# Designing a minibinder against ribonuclease VapC

The target is ribonuclease VapC from Pseudomonadota.

Target sequence: MVNQISYLLDTNTISELAKPQPNSEVLRQFYASQHEIAIPSIVWHELRFGWLKMADGQRKQLIAAFLHDVVSLIPILDYDAQAAKIHAEIRIQTQKVGANIPFVDGQIAAIAMAQGLILVSRNTKDFQAIDGLRLINWFAETP

Starting binder: MIEETKRKIARKLREAEELIREMESARAKGESEEYLYSLVFKLIGIKKDLILLHIELARLQAIKAAAEGQ

The predicted pose of the binder on its target:
Amino acid sequence: MVNQISYLLDTNTISELAKPQPNSEVLRQFYASQHEIAIPSIVWHELRFGWLKMADGQRKQLIAAFLHDVVSLIPILDYDAQAAKIHAEIRIQTQKVGANIPFVDGQIAAIAMAQGLILVSRNTKDFQAIDGLRLINWFAETP
Amino acid sequence: MIEETKRKIARKLREAEELIREMESARAKGESEEYLYSLVFKLIGIKKDLILLHIELARLQAIKAAAEGQ
């Protein structure tokens, strides 16, 4: 077993770890997760593209180290047939209530639901129309 | 050994918390951006170490489970 993956992180959450002044609570949650973390392949693409666009310098070198030493060692989950099936169901459900979920966000939510994971996102309002999606925000302290 | 690996994981988690507290202090004191980057690099290194330790722990636990399952 790949151990107890529990959390699927979006781009904003995982990228916080490599900022010059990262949010301390996000850092603490990340370290407390004990490798229960995965990212979607979609997020991996966004991280690599963002890094490739950066001007050379100390910040680009930091991001390179982060991608090589941390992100590449975390499970990367695909938008596979099961996720695609669930994504279609999400789209029907959200259309019935008049919510237009960005396509990429629907893909990420579908991956989380297909794998029984909690989606970790700073922007939980973008996902709130999706029934059955478990959401948390590591930037927000909750009791 | 499983218990030794768990102890190493616990030690690395304590080191990460110490660095997070230092980063908070350094930000409050207005330390240089270069110093803040150095702390982030150290945290990246600790997370790499933790990932590798968790992989080793999972391997050791799988070996133990297989031996106990016959």

Every structure here is predicted, and every statement about binding is inferred from those models rather than measured.

## The two binder helices

Q: The first variant adds I20Y and I51V to the starting binder, our initial baseline. Is predicted binding up, down or flat?

A: Far down. In the baseline, binder Ile20 on helix 1 nestles among target Ser24, Leu27, Arg28 and Tyr31, while binder Ile51 on helix 2 meets target Val70 and Leu73. The variant cannot be placed reliably on the target. Tyrosine may crowd the first site, or valine may underfill the second.

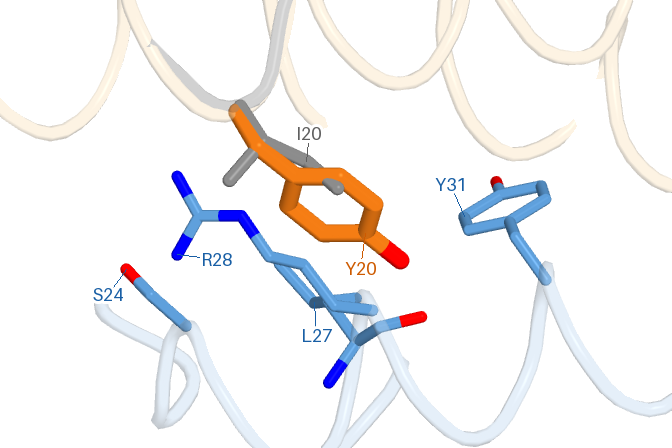
I20Y laid onto the baseline pose, with the old side chain gray, the new one orange, and target Ser24, Leu27, Arg28 and Tyr31 blue. Dashes in these pictures mark polar contacts in a single prediction; only those that persist from model to model count as bonds in the text.

Q: After R21E, E24L, F41P and I46L, how well does this binder bind?

A: Much less well, the prediction says, and no dependable pose emerges. Binder Arg21 no longer puts a like charge near target Arg28, but Leu24 cannot make Glu24's bonds to target Ser24 and Arg28. Proline may distort helix 2 where binder Phe41 lay against target Leu62 and Ala65. Binder Ile46 only grazed target Tyr31. The blame cannot be divided among these mutations.

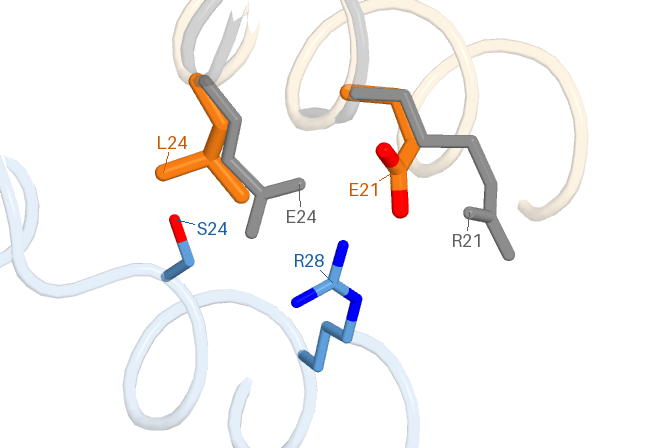
E24L and R21E laid onto the baseline pose, beside target Ser24 and Arg28.

Q: Does K47A favour binding or disfavour it?

A: It strongly favours predicted binding, and this variant becomes the baseline. Binder Ala47 touches target Phe30, Tyr31 and Val70, just as the lysine did, and binder Ile46 now settles against target Tyr31. The likely gain is that a charged group no longer has to give up water to sit in a hydrophobic patch.

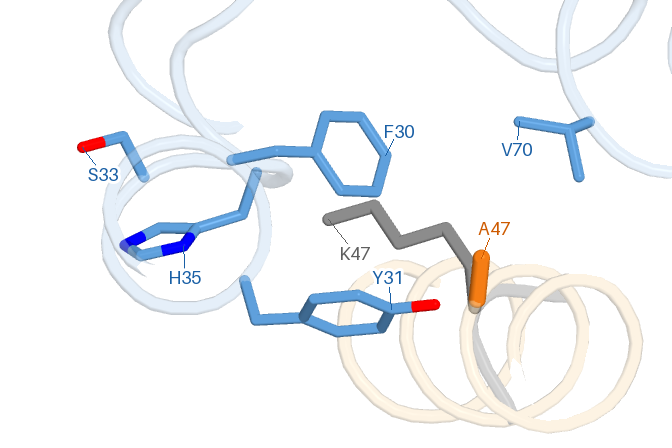
K47A among target Phe30, Tyr31, Ser33, His35 and Val70.

Q: Is the variant with Y37K and I44R worth pursuing for binding?

A: No, it is predicted to bind far worse. Binder Tyr37 lay across target Pro20, Arg59 and Leu62, whereas Lys37 finds no lasting partner. Binder Ile44 met target Leu62 and Phe66; the arginine keeps Phe66 and hydrogen-bonds to the backbone of target Ala18, but leaves Leu62. Binder Phe41 loses that leucine too. The new bond probably cannot repay the lost hydrophobic cover.

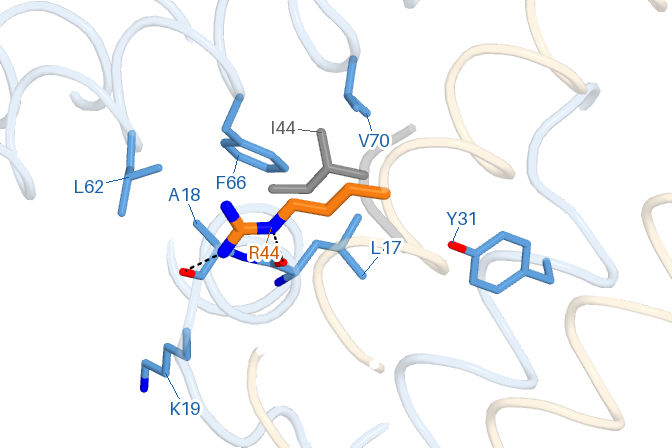
I44R with nearby target residues, including Ala18, Leu62 and Phe66.

Q: Is the version with I44P and I46Y a better binder than the baseline?

A: No, it is modelled as a poorer one. Binder Pro44 touches target Ala65 and Phe66 but gives up Leu62. Binder Tyr46 stays on target Tyr31, while neighbouring Ala47 loses that contact. Proline lacks the backbone hydrogen that a helix uses for bonding, which makes it a suspect, though it is not tested alone.

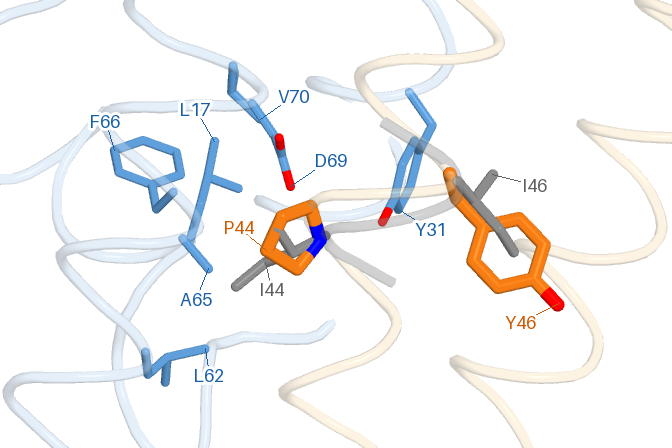
I44P and I46Y near target Tyr31, Leu62, Ala65 and Phe66.

Q: How is binding affected by E17N and A62L?

A: Hardly at all in the prediction, so the baseline stands. Binder Asn17 gives up Glu17's salt bridge to target Arg28, and binder position 62 has no stable target contact as either alanine or leucine. This particular salt bridge appears dispensable.

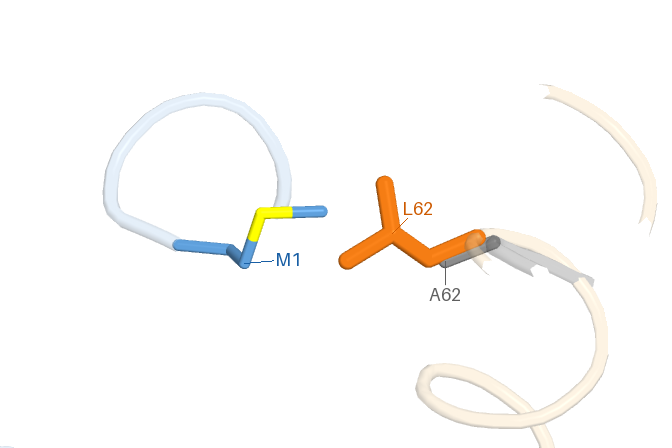
A62L shown with target Met1.

## Along the face of helix 2

Q: With L36H and I51L, is binding up, down or flat?

A: Up, by prediction, and both mutations join the baseline. Binder His36 rests on target Gln21, as the leucine did. Binder Leu51 keeps target Val70 and Leu73 and also reaches Gln34 and Ile74. Leucine branches farther from the backbone than isoleucine and may fit this surface better. However, binder Arg27 also gains a hydrogen bond to target Gln21, and neither mutation can take sole credit.

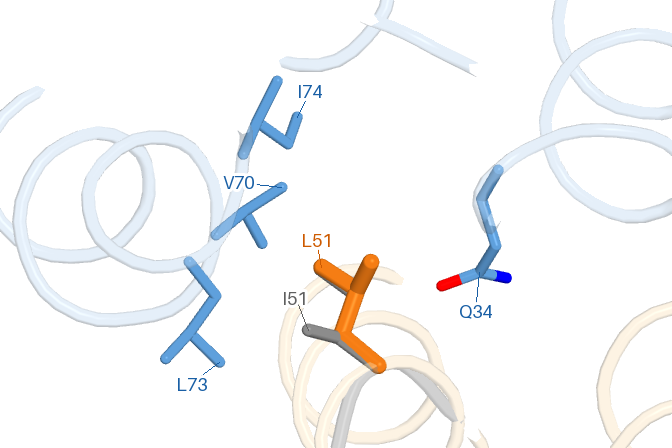
I51L against target Gln34, Val70, Leu73 and Ile74.

Q: After V40A, how well should this binder bind?

A: About as well as before, according to the model, so the baseline keeps valine. Binder Ala40 retains target Pro20 and Leu62 but loses Pro22. Nearby, binder Leu43 picks up target Leu27 and binder Ile44 picks up target Ala65, which may compensate for the smaller side chain.

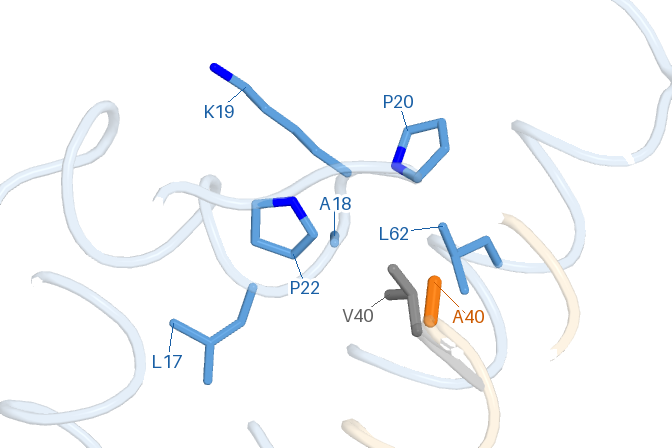
V40A with target residues including Pro20, Pro22 and Leu62.

Q: Do A47M and H54Y together favour binding or disfavour it?

A: Neither, the prediction suggests, and the baseline is unchanged. Binder Met47 keeps alanine's partners, extends to target Leu17 and makes a backbone hydrogen bond with target Gln34. Binder Tyr54 lies against target Gln34 and His35 but lacks His54's backbone hydrogen bond with target Asn3. Binder Phe41 also loses target Gln61 and Ala65, so gains and losses may cancel.

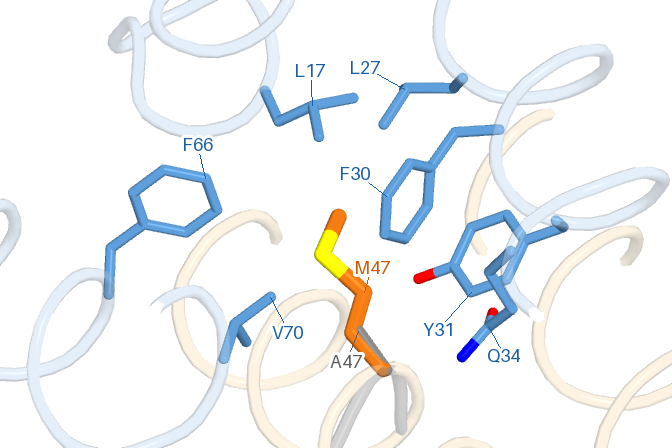
A47M among target residues including Leu17, Phe30, Tyr31, Gln34 and Val70.

Q: Is the L50G variant worth pursuing?

A: Not for binding, which is computed to be about the same. Binder Leu50 leans on target Tyr31 and Gln34, while glycine only brushes Gln34. Removing a side chain and loosening a helix would ordinarily cost something, and the contacts do not explain the tolerance here.

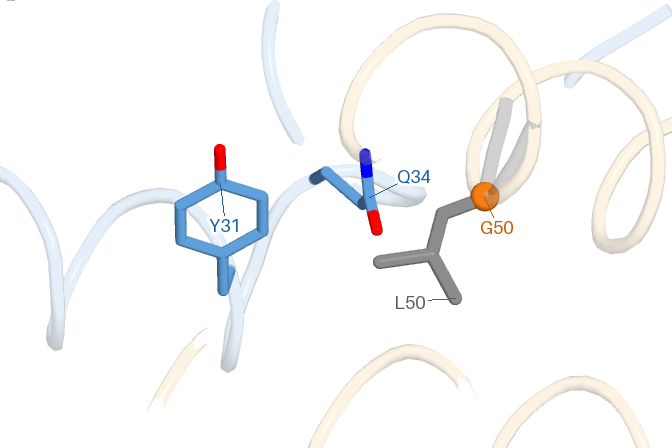
L50G beside target Tyr31 and Gln34.

Q: Does H54Y alone make a better binder than the baseline?

A: No, the two are predicted to be on par. The binder's tyrosine again keeps target His35 and exchanges the backbone hydrogen bond with target Asn3 for contact with Gln34. Either ring seems acceptable against this target loop.

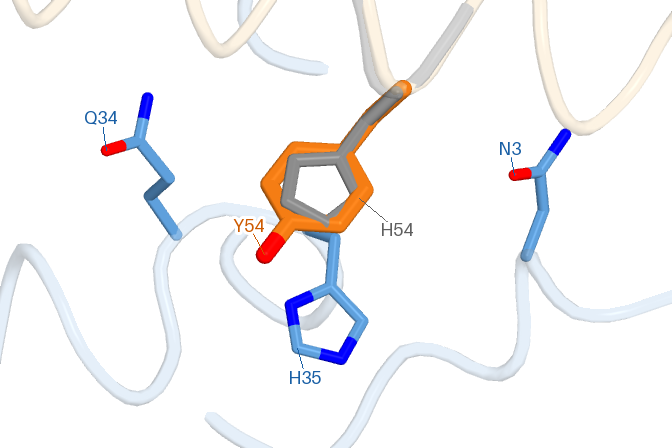
H54Y near target Asn3, Gln34 and His35.

Q: How is binding affected by E34N, I46K, I55V and A58S?

A: Predicted binding barely moves, and none is kept. Binder Lys46 only skims target Tyr31, where isoleucine sat firmly. The other sites were already marginal: binder position 34 still grazes target Gln58, position 55 loses a faint touch on target Asn3, and position 58 stays lightly against the target's N-terminus. Such peripheral sites probably leave polar groups exposed to water.

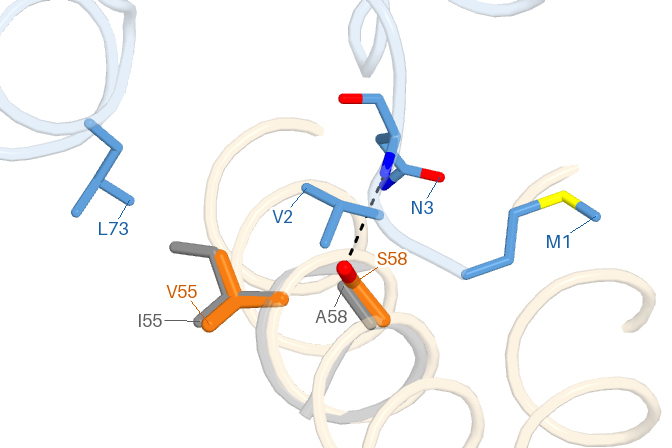
A58S and I55V with target Met1, Val2, Asn3 and Leu73.

Q: Up, down or flat: where does binding go with A47M alone?

A: Flat in the model, so alanine stays. Binder Met47 again adds target Leu17 to Phe30, Tyr31 and Val70. A long, uncharged side chain evidently fits, which supports the inference that lysine's trouble here was its charge more than its size.

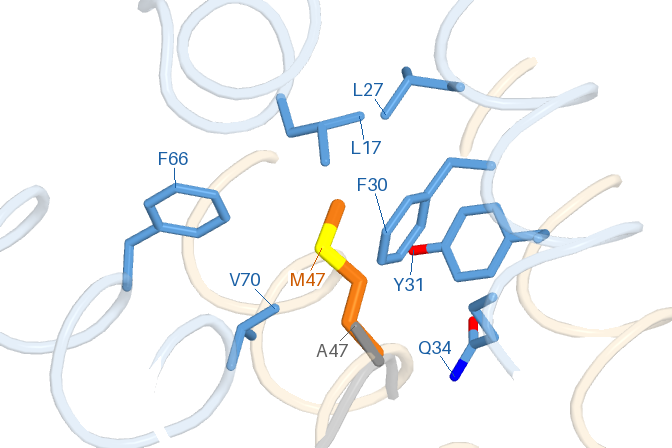
A47M with target residues including Leu17, Phe30, Tyr31 and Val70.

Q: After Y37F and K48R, how well does this binder bind?

A: It is expected to bind about as well as the baseline, which stays. Binder Phe37 keeps target Gln58, Arg59 and Leu62, though it loses Pro20. Binder Arg48 preserves lysine's salt bridge to target Asp69. Keeping a ring at one site and a positive charge at the other seems sufficient.

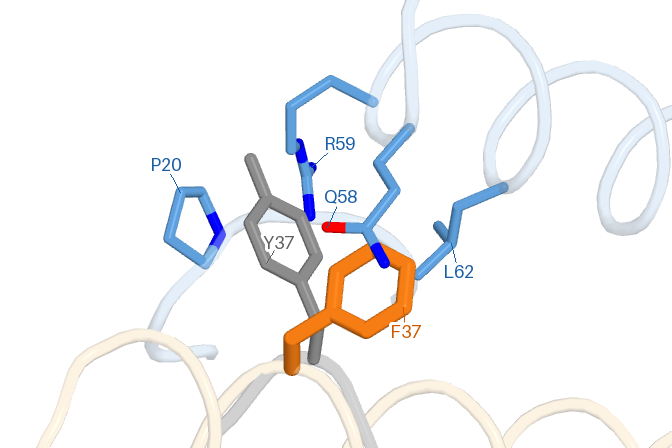
Y37F beside target Pro20, Gln58, Arg59 and Leu62.

Q: Does F41E favour binding or disfavour it?

A: Neither, as far as the prediction shows, and it is not adopted. Binder Phe41 covers target Gln61, Leu62 and Ala65, while glutamate retains only Leu62. Perhaps this position lies near enough to the rim for the charge to stay in water.

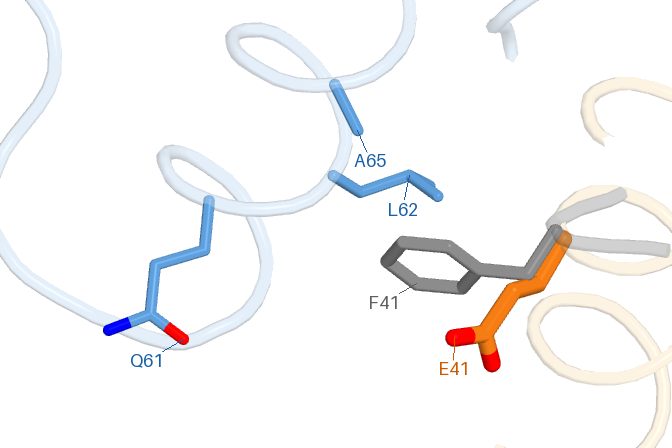
F41E near target Gln61, Leu62 and Ala65.

## Helix 1 against target Ser24 and Arg28

Q: Is the E24K variant worth pursuing for binding?

A: No, its predicted binding is worse. Binder Glu24 hydrogen-bonds to target Ser24 and forms a salt bridge with target Arg28. Lysine still touches the serine but loses both bonds and brings a positive charge close to the arginine. Attraction turning into repulsion is the likely cost.

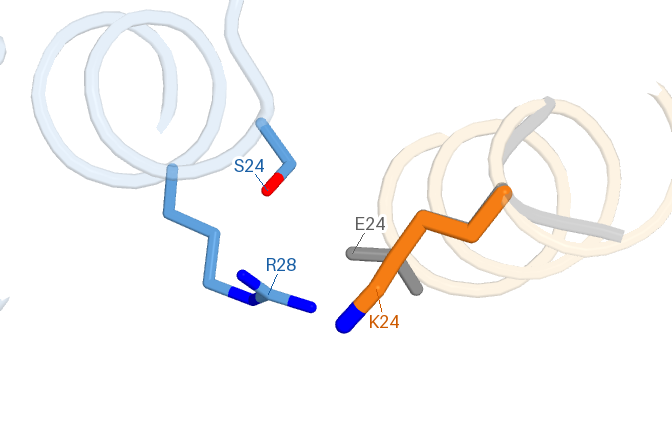
E24K facing target Ser24 and Arg28.

Q: Would the version with I20F and L52F bind better than the baseline?

A: No, it is computed to be the poorer binder. Binder Phe20 keeps target Leu27 and Tyr31 but loses Ser24 and Arg28, and binder Glu24 loses its hydrogen bond to that serine. Binder position 52 touches target Leu73 either way. An aromatic ring may be too bulky at position 20, which would also fit I20Y, although neither is tested alone.

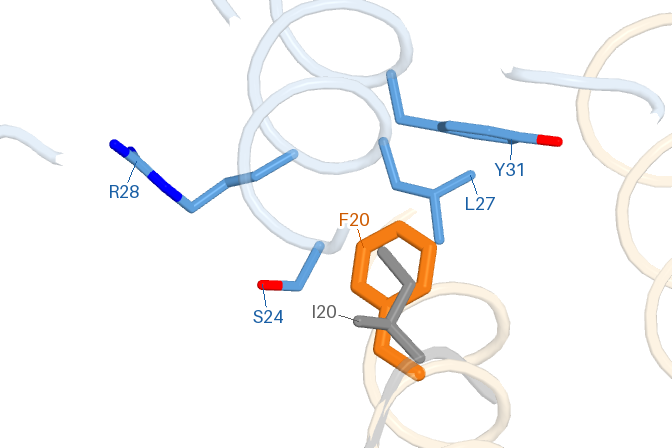
I20F among target Ser24, Leu27, Arg28 and Tyr31.

## Around target Tyr31

Q: How is binding affected by V40A, L43N, A47M and H54Y together?

A: Positively, in the prediction, and this variant becomes the baseline. Binder Leu43 lay against target Tyr31; Asn43 keeps the backbone hydrogen bond to that tyrosine and replaces the packing with a further hydrogen bond. Binder Met47 reaches target Leu17 and Phe66 as well as alanine's partners. Binder Ala40 and Tyr54 make the same contacts as in their single variants.

V40A, A47M and H54Y were each neutral alone, so it is tempting to credit asparagine's polar pairing with the tyrosine. But L43N is never isolated, and the gain may need the combination.

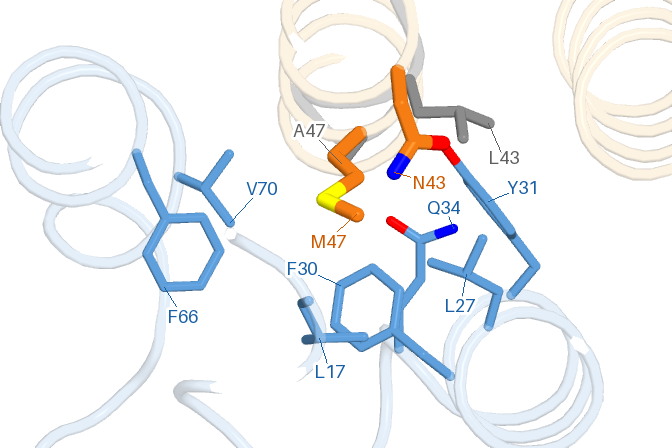
A47M and L43N with target residues including Leu17, Phe30, Tyr31, Phe66 and Val70.

Q: After L50S, is binding up, down or flat?

A: Predicted binding is far down, and the mutation is dropped. Binder Leu50 rests on target Tyr31 and Gln34, whereas the serine variant gives no trustworthy pose to inspect. Losing leucine cannot be the whole explanation, because glycine was tolerated on the previous baseline. The remodelled neighbourhood may depend more on Leu50, or serine itself may suit the site poorly.

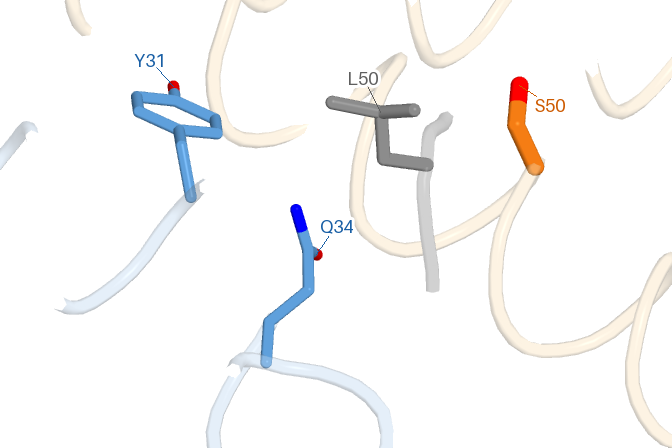
L50S laid onto the baseline pose, beside target Tyr31 and Gln34.

## The whole interface

The best design overall differs from the start by L36H, V40A, L43N, K47M, I51L and H54Y. It is predicted to bind far better than the starting binder, and its interface is modelled with confidence.

Final sequence: MIEETKRKIARKLREAEELIREMESARAKGESEEYHYSLAFKNIGIMKDLLLLYIELARLQAIKAAAEGQ

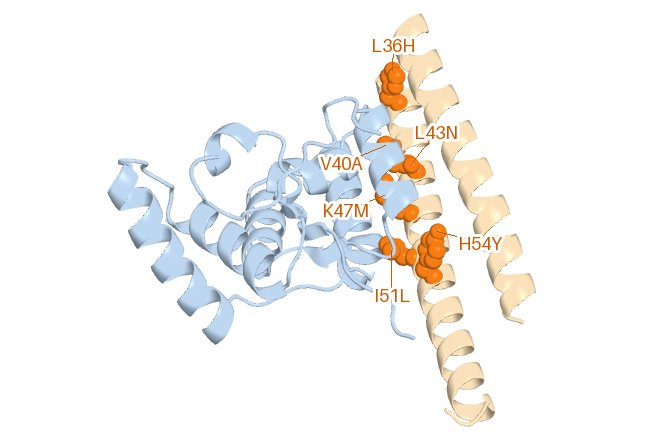
The final complex, with the target pale blue, the binder pale orange and the side chains that differ from the start as orange spheres.

What does this target want from a binder? Most clearly, the predictions favour an uncharged residue, alanine or methionine, at binder position 47 against target Phe30, Tyr31 and Val70. Around it they favour aliphatic side chains at binder positions 20, 44 and 51, with Leu50 retained in the final setting. An aromatic ring suits binder position 37 over target Leu62, and binder Asn43 offers a hydrogen bond to target Tyr31, at least alongside its companion mutations.

For charges, the models favour binder Glu24 opposite target Ser24 and Arg28, and accept lysine or arginine at binder position 48 opposite target Asp69. Binder positions 17, 40 and 54 tolerate the replacements tried. The predictions argue against lysine at binder positions 24 and 47, and serine at 50. With less certainty, because these came in combinations, they also argue against aromatic rings at 20, positive charges at 37 and 44, and proline within helix 2.